Q: The target is glutamine cyclotransferase from Paramecium: MYLIFISLLFLSLCQDPTVFKASDKVSFIIKDKIQRPADLLFFTEGLSFFSDDVLLESTGLYGDSEIHYINNVFDKKKIELKLRQPIGKQYFGEGCSKIKNKNGKDEIYMLTWKERKAFQLDSNLQLVQELEIPGEIQEGWGMTSYRNNDGDAMLLISDGTNRLYHVDPSDFKVKKTVSVRLGNGEALNKLNELEIIGDGSVLANIYETPLIAQIDPHDGKLIDVLDFTALIQDVESVKGKGYTDPMFNKVLNGIAYRGGNLILSGKQWPYFYQIELQSQQQS

The starting minibinder is: MSDRDRTIVKILERFDNGYIQLRLRVIDPEGESFDVINDVEDEEELEELVEMMEEKGYEVFFEG

Co-folded model of the target and the binder:
């Protein structure tokens, strides 16, 4: 038996749910519900904007993992699936992110779950090189990107623990690790898909819950927890009661943010949800 | 809970593709159903998945 997380069973040993409290300062509305193109239900593991109206999505399941574009995401008449790139059948696809290098060229990174491999791809989703996931990172889960104070691109990676790993794409090595904790000092585990938003904080799916944590990625401080149970209920109104039960692994997962636009989805969900966050504090 | 009121999970197909991949059919007491795909690592994990379903009150059957 290998020393790896078994995602289904590891989750039964996770956090006491009584320590999670949804924000009373932030609410949301669903601005739009966007039908996925071609009526295909992907096992969403990574979600990011490639450009203003193009999503980059990476997907899991052995034999079915791929990375692709969703073009024209905000135009229900033109939305389409493009450049479907399968990965080898031995790989379970995980998080993805795009950076621009110093020359302004797009580079795309994609993780695998247990296979210790990551892929660097070009903007046509063709393999540039295979990379070894650093040993500090136990499994490939979520990934996003940001610019450091020098203006250089960095990757932020989760592995299902309470840790976030800052990785330099130039050598694909961990440069900093932060641990995320609740207010009572307990570890906030199950950090999954990631997305940096406009204020520099990171949103993280908390695996097998309808919750998304807002975290300062540089010190691991938990800023807020957002409750998206309404999306779970909407998916089940279409797919059937119980469809999103965590034991079936059709959970809320996938966060994309660009220019004030927040998109959420889930594993084999029929929709992308465009979300507007709303502060309830007086200014 | 009576047997007639239980949600039923039928394990319809199993594929070995490096890990065990299952096609499940979940049928509520009213007869409405949906299918899901689950990956589990090995037979031990499959047994633990079945135990978890039974602890939730689901009745599990292997088909084929």
């Amino acid at each position: 038996m290998y020393l790896i997380f078994i995602s289904l069973l590891f989750l039964s040993l996770c956090q006491d749910p009584t320590v999670f409290k949804a924000s009373d300062k932030v609410s949301f509305i669903i601005k739009d519900k966007i039908q996925r193109p071609a009526d295909l239900l992907f096992f969403t593991e990574g979600l990011s904007f490639f450009s203003d109206d193009v999503l980059l999505e990476s997907t899991g399941l052995y034999g079915d993992s791929e990375i692709h574009y969703i073009n024209n995401v905000f135009d229900k008449k033109k939305i389409e699936l493009k450049l479907r790139q399968p990965i080898g059948k031995q790989y379970f696809g995980e998080g993805c992110s795009k950076i621009k290098n110093k020359n302004g060229k797009d580079e795309i990174y994609m993780l695998t779950w247990k296979e210790r491999k990551a892929f660097q791809l070009d903007s046509n989703l063709q393999l540039v090189q295979e990379l070894e996931i650093p040993g500090e990172i136990q499994e490939g889960w979520g990934m996003t990107s940001y610019r450091n104070n020098d203006g250089d691109a960095m990757l932020l990676i989760s592995d299902g623990t309470n840790r976030l790993y800052h990785v330099d794409p130039s050598d694909f090595k961990v440069k900093k690790t932060v641990s995320v904790r609740l207010g009572n000092g307990e570890a906030l585990n199950k950090l999954n898909e990631l997305e940096i938003i406009g204020d520099g904080s990171v949103l993280a799916n908390i695996y097998e819950t309808p919750l998304i944590a807002q975290i300062d990625p540089h010190d691991g401080k938990l800023i807020d927890v957002l409750d998206f149970t309404a999306l779970i209920q909407d998916v089940e109104s279409v797919k059937g009661k119980g469809y999103t039960d965590p034991m079936f692994n059709k959970v809320l997962n996938g966060i994309a943010y660009r220019g004030g636009n927040l998109i959420l989805s889930g594993k084999q969900w029929p929709y992308f949800y465009q979300i507007e966050l709303q502060s309830q504090q007086q200014s | 809970m009576s047997d007639r009121d239980r949600t039923i999970v039928k394990i319809l197909e199993r594929f070995d593709n490096g890990y065990i991949q299952l096609r499940l059919r979940v049928i509520d007491p009213e007869g409405e159903s949906f299918d899901v795909i689950n990956d589990v690592e090995d037979e031990e994990e499959l047994e633990e998945l079945v135990e978890m379903m039974e602890e939730k009150g689901y009745e599990v059957f292997f088909e084929g």

All structures and binding effects here come from computation rather than measurement. What does Asp3Ser do in the binder?

A: Computed binding stays about level. This loop substitution leaves the binder without a reliable placement on the target, as before, and the starting sequence remains the working design.

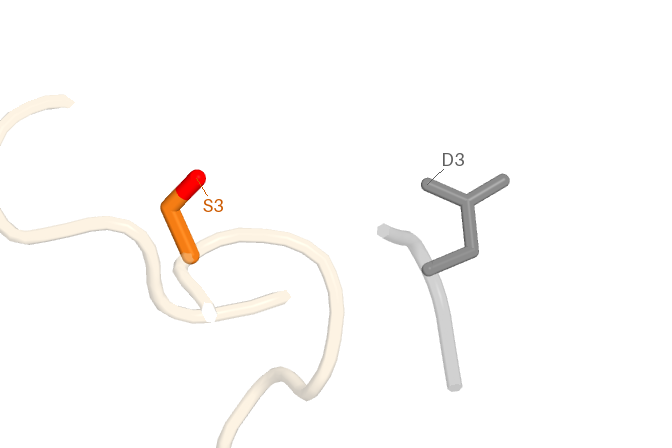
Asp3Ser is shown with the old binder overlaid on the new pose, the old side chain gray and the new one orange; target residues, otherwise blue, are too distant to appear. Throughout, dashed lines are the polar contacts of just the one model drawn; some don't hold up in repeat predictions, and the text doesn't count them.

Q: What about Tyr19Leu?

A: There is no real change in computed binding. The new loop leucine rests against target Tyr62, but that contact brings no clear gain, and the substitution is not kept.

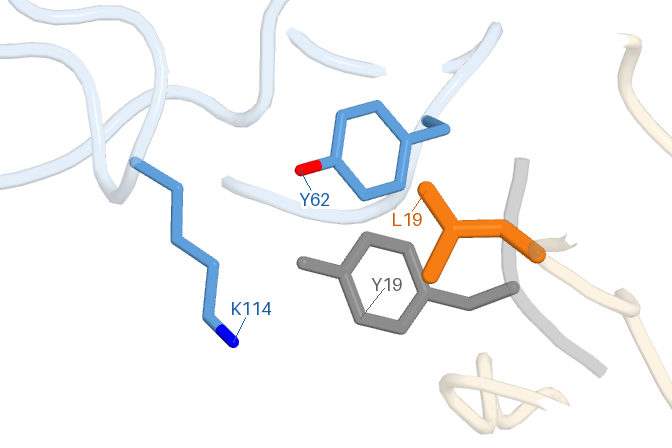
Tyr19Leu is shown with target Tyr62 and Lys114.

Q: And Glu45Arg, in the first helix?

A: Computed binding again holds steady. The charge is reversed, but the arginine finds no lasting partner on the target. The working design is unchanged.

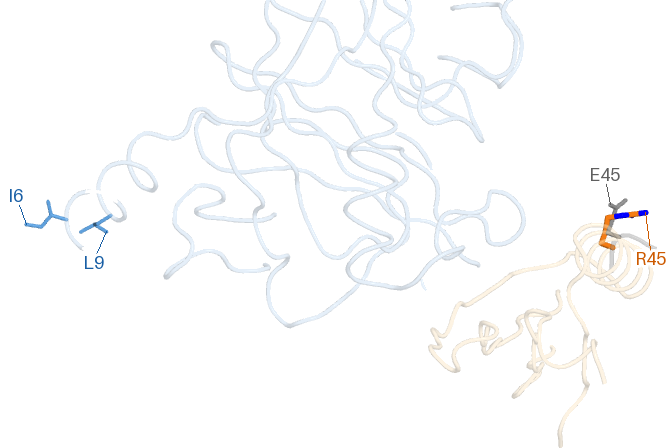
Glu45Arg is shown with target Ile6 and Leu9.

Q: How do Gln21Lys and Asn38Val fare together?

A: Computed binding goes up, and this becomes the working design. The binder now has a defined placement: Lys21, on its second strand, forms a salt bridge with target Asp64, while Val38, on its third, packs against target Phe248. Pairing opposite charges and giving an aromatic ring a nonpolar neighbor could both help, though their contributions cannot be separated.

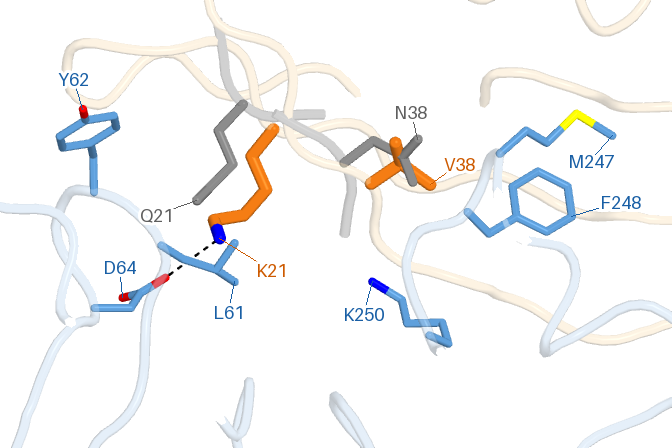
Asn38Val and Gln21Lys are shown with target residues including Asp64 and Phe248.

Q: What happens with Glu41Asp?

A: Computed binding goes down, so Glu41 stays. Either acid in this loop forms a salt bridge with target Lys114, so the contacts do not explain the loss. The longer glutamate may reach the lysine more comfortably.

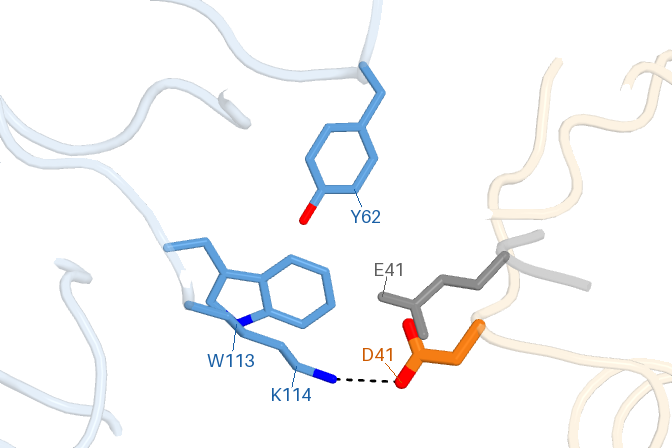
Glu41Asp is shown with target Tyr62, Trp113 and Lys114.

Q: And Tyr19Lys?

A: It sends computed binding down and is dropped. Binder Tyr19 both lies against target Tyr62 and hydrogen-bonds to its backbone. Lysine keeps only the packing, which suggests that the hydrogen bond or the ring is useful once the binder sits in this position.

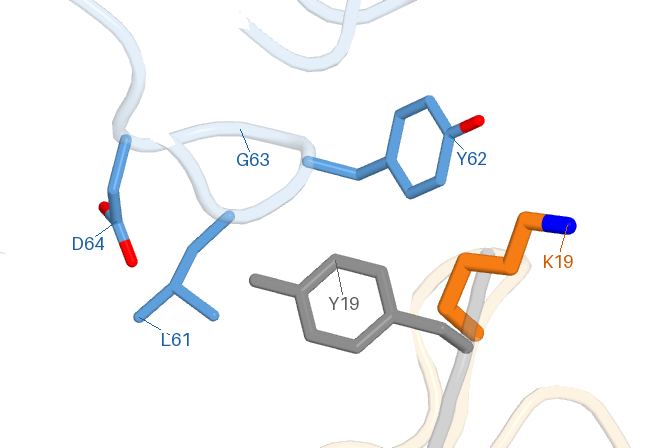
Tyr19Lys is shown with target Leu61, Tyr62, Gly63 and Asp64.

Q: What about a design with Lys21Leu, Val36Leu and Val38Ile?

A: Computed binding goes far down, and none is kept. In the working design, Lys21 pairs with target Asp64, Val36 touches target Tyr243, Phe248 and Lys250, and Val38 also meets Phe248. The new design has no dependable placement. Losing the salt bridge is a plausible cause, but all three residues change at once.

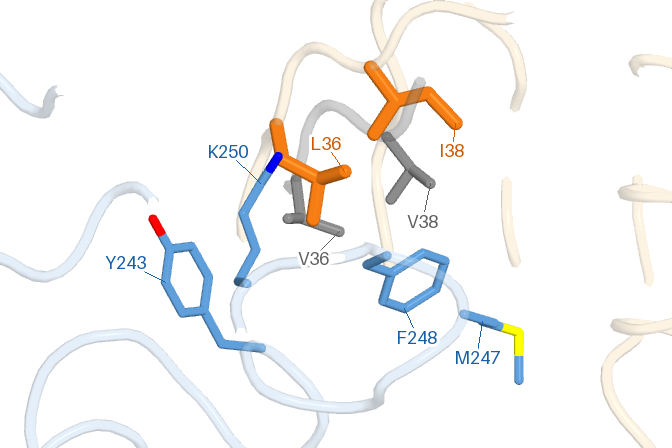
Val36Leu and Val38Ile are shown with target Tyr243, Met247, Phe248 and Lys250.

Q: What does Val36Leu do alone?

A: It takes computed binding up sharply, giving a new working design. This third-strand leucine packs against target Tyr243 and Phe248, and its extra reach may fit those rings better. The gain comes even though it no longer touches target Lys250 and binder Asp39 now lies near the similarly charged target Asp64. The preceding loss therefore probably involves Lys21Leu, Val38Ile or the way the substitutions combine.

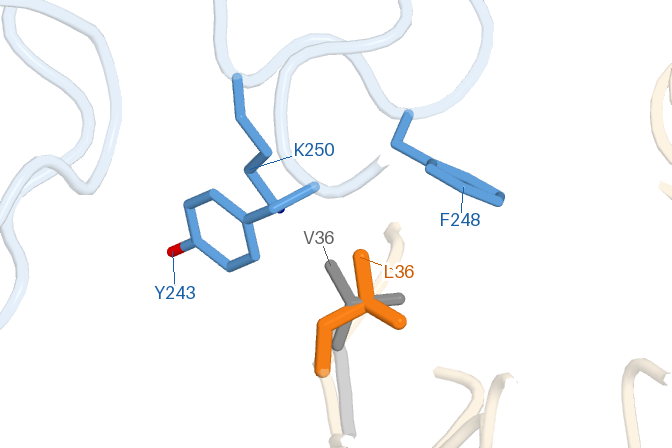
Val36Leu is shown with target Tyr243, Phe248 and Lys250.

Q: How about Tyr19Phe, Leu36Phe and Met52Phe?

A: Computed binding goes down steeply, and the set is discarded. Beforehand, binder Tyr19 meets target Tyr62, Leu36 meets target Tyr243 and Phe248, and helical Met52 meets target Met247. With the phenylalanines, the binder cannot be placed with confidence. Rigid rings at 36 or 52 might crowd the interface, but no single substitution can be blamed.

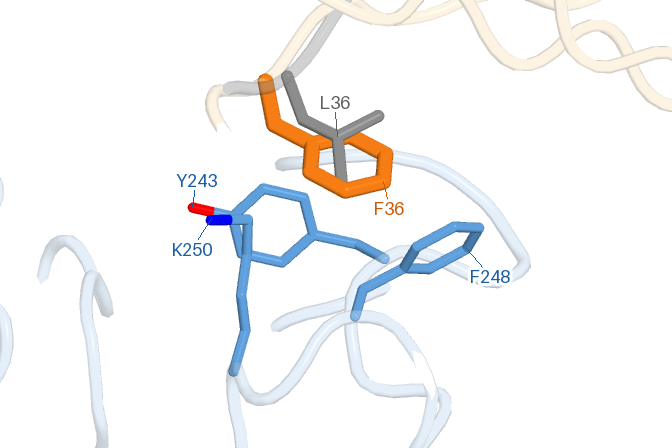
Leu36Phe is shown with target Tyr243, Phe248 and Lys250.

Q: What comes of Ile37Ser, Asp39Gln and Met52Gln?

A: Computed binding goes up, and all three enter the working design. On the third strand, Gln39 keeps the aspartate's contact with target Leu61, adds packing against target Tyr62 and a hydrogen bond to its backbone, and removes the negative charge near target Asp64. Binder Ser37 retains a backbone hydrogen bond to target Lys250, and Gln52 still touches target Met247.

Elsewhere, binder Leu36 regains target Lys250, and Glu41 picks up target Trp113. Gln39 offers the clearest chemical explanation, though its effect is not isolated.

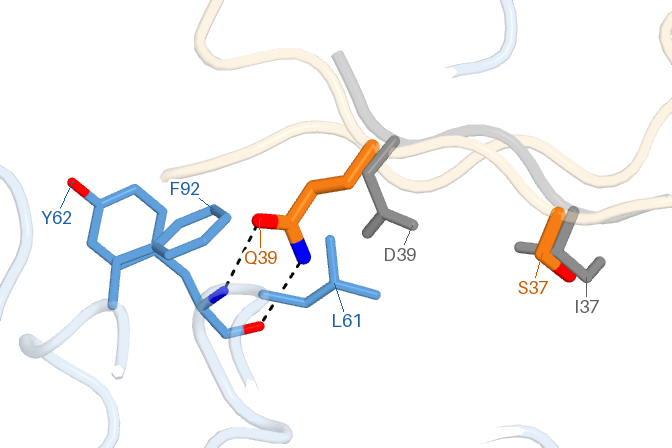
Asp39Gln and Ile37Ser are shown with target Leu61, Tyr62 and Phe92.

Q: And Leu49Ala, in the first helix?

A: That brings computed binding down, so Leu49 stays. Leucine reaches target Met247, whereas alanine makes no steady contact. Other binder residues adjust: Gln52 loses target Met247, Leu36 loses target Lys250, Lys56 shifts its packing from target Asp245 to Met247, and Tyr58 gains a hydrogen bond to Asp245. The new contacts apparently cannot replace the lost packing.

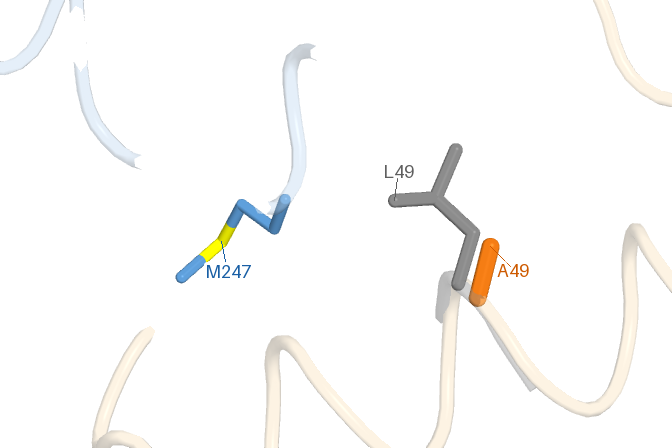
Leu49Ala is shown with target Met247.

Q: What do Leu36Trp and Tyr58Leu do?

A: Computed binding goes a long way down, and neither is kept. Trp36 still meets target Tyr243 and Phe248 but trades Lys250 for Gly242, while binder loop position 58 loses target Met247. The whole binder shifts: its Glu13 pairs with target Lys89 and its Phe15 meets target Tyr62 and Gly63, but its Tyr19 loses the hydrogen bond to Tyr62 and its Phe34 leaves target Lys241 and Gly242. Tryptophan's bulk, the missing tyrosine or both could be responsible.

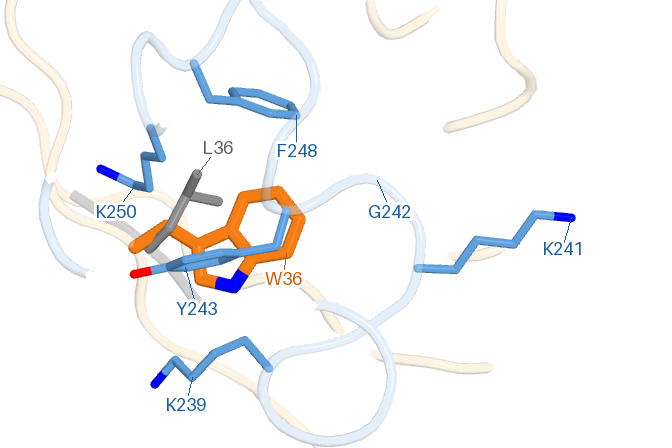
Leu36Trp is shown with target residues including Gly242, Tyr243 and Phe248.

Q: What about Leu24Tyr, Leu36Ile and Gln39Val?

A: Together they drive computed binding far down, leaving the working design as it is. No trustworthy placement remains. Leu24, on the second strand, and Leu36 normally share target Phe248, and a larger ring or different branching could disturb that fit. Valine also lacks the amide with which Gln39 bonds to the backbone of target Tyr62. Any of these might contribute.

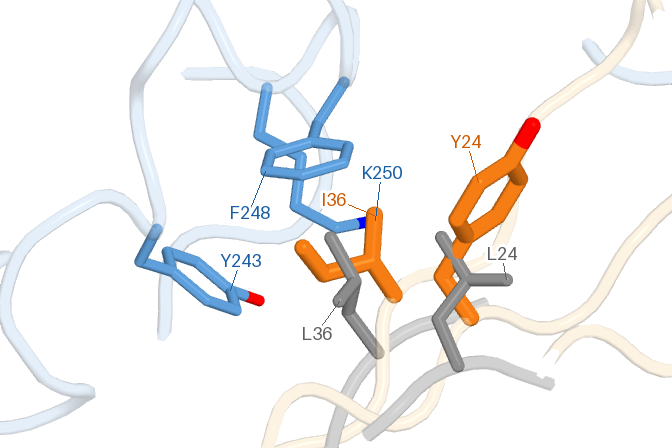
Leu36Ile and Leu24Tyr are shown with target Tyr243, Phe248 and Lys250.

Q: How does Gln39Arg fare?

A: Computed binding goes down heavily, so it is dropped. Arginine keeps the hydrogen bond to the backbone of target Tyr62 and adds a salt bridge with target Asp64, but gives up packing against Leu61 and Tyr62. Binder Tyr19 also loses its hold on Tyr62, and Glu41 leaves target Trp113. The charge pair seems to be worth less than the close fit it displaces.

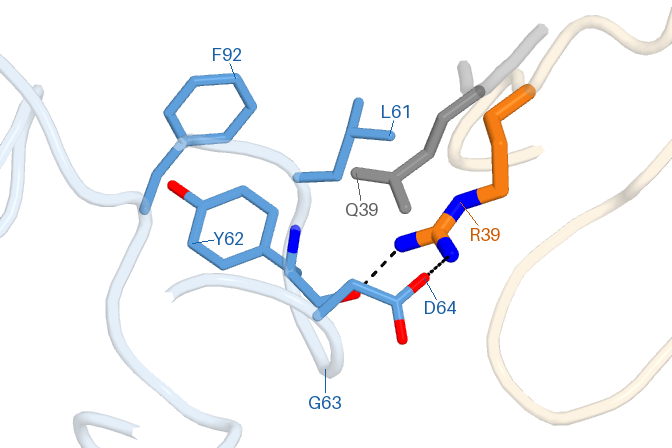
Gln39Arg is shown with target residues including Leu61, Tyr62 and Asp64.

Q: And Leu36Ala, Val38Phe and Lys56Glu?

A: This design's computed binding is far down, and it is set aside. Its position on the target becomes uncertain. Shrinking Leu36 and enlarging Val38 may spoil the packing around target Phe248, while Lys56Glu turns the helix's salt-bridge partner for target Asp245 into a like charge. Their individual costs are unknown.

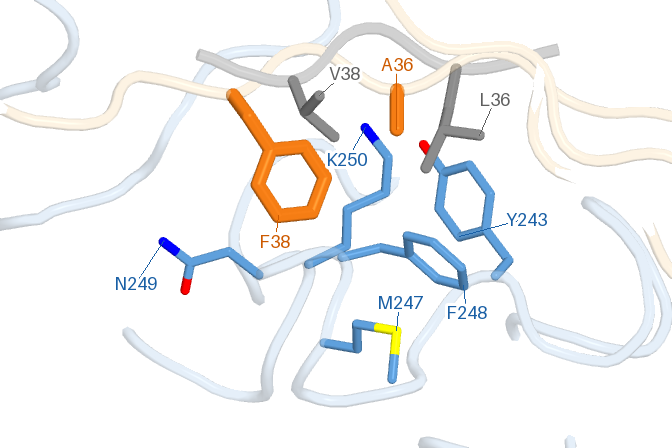
Val38Phe and Leu36Ala are shown with target residues including Tyr243, Phe248 and Lys250.

Q: What does Gln39Trp do?

A: Computed binding goes sharply down, and Gln39 stays. Tryptophan touches target Leu61 but loses both the packing and the hydrogen bond at target Tyr62, and binder Glu41 again leaves target Trp113. Together with the arginine result, this suggests that the site suits a modestly sized polar side chain.

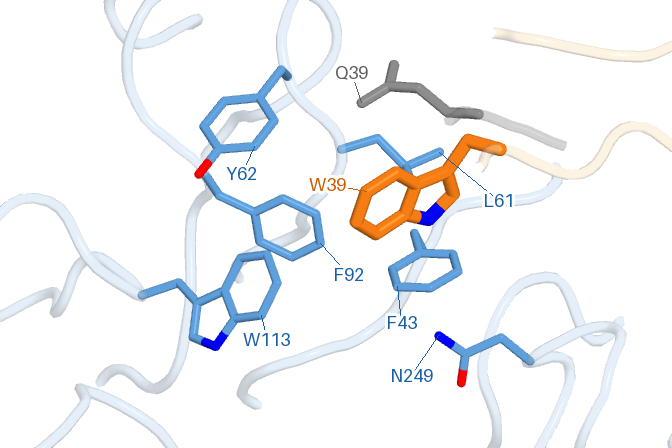
Gln39Trp is shown with target residues including Leu61, Tyr62 and Trp113.

Q: What about Met53Tyr, in the first helix?

A: It pushes computed binding far down and is not kept. Tyrosine preserves methionine's contacts with target Met247 and Phe248 and adds a hydrogen bond to the Met247 backbone. Binder Val9 gains target Phe248, Glu41 gains target Tyr62, and Lys56 moves its packing from target Asp245 to Met247. However, binder Phe34 loses target Lys239, and Leu49 loses Met247. Flexible methionine may let its neighbors settle better than a rigid ring does.

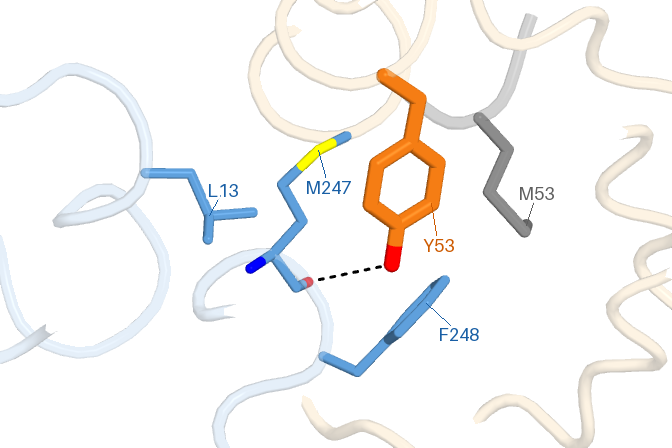
Met53Tyr is shown with target Leu13, Met247 and Phe248.

Q: Which design is best overall?

A: The one carrying Gln21Lys, Val36Leu, Ile37Ser, Asn38Val, Asp39Gln and Met52Gln. Its computed binding is far above that of the start, and its interface is predicted with confidence.

Its sequence is: MSDRDRTIVKILERFDNGYIKLRLRVIDPEGESFDLSVQVEDEEELEELVEQMEEKGYEVFFEG

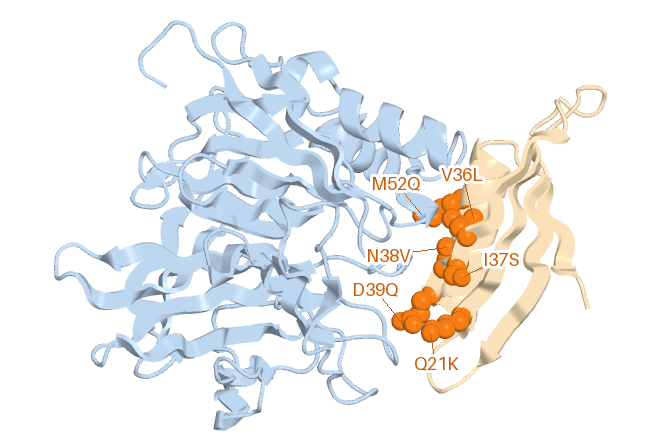
The whole complex is shown with the target pale blue, the binder pale orange and side chains that differ from the start as orange spheres.

Q: What does this target want from a binder?

A: The predictions favor a largely nonpolar surface around target Tyr243, Met247 and Phe248. The binder's strands supply Leu24, Val26, Val38 and especially Leu36, while Leu49, Gln52, Met53 and Tyr58 surround Met247. Binder Phe34 covers target Lys239 through Tyr243, and the backbone at position 37 bonds to target Lys250.

Around target Leu61 and Tyr62, they favor side chains that both pack and hydrogen-bond: tyrosine at 19 and neutral glutamine at 39. Complementary charges complete the interface, with binder Lys21, Glu41 and Lys56 facing target Asp64, Lys114 and Asp245, respectively.

They disfavor shortening Glu41 or Leu49, lysine at 19, arginine or tryptophan at 39, and tyrosine at 53. Aromatic residues at 36 also look risky, though they appear only alongside other substitutions. An added salt bridge or hydrogen bond is not expected to improve binding here if it disturbs the surrounding packing.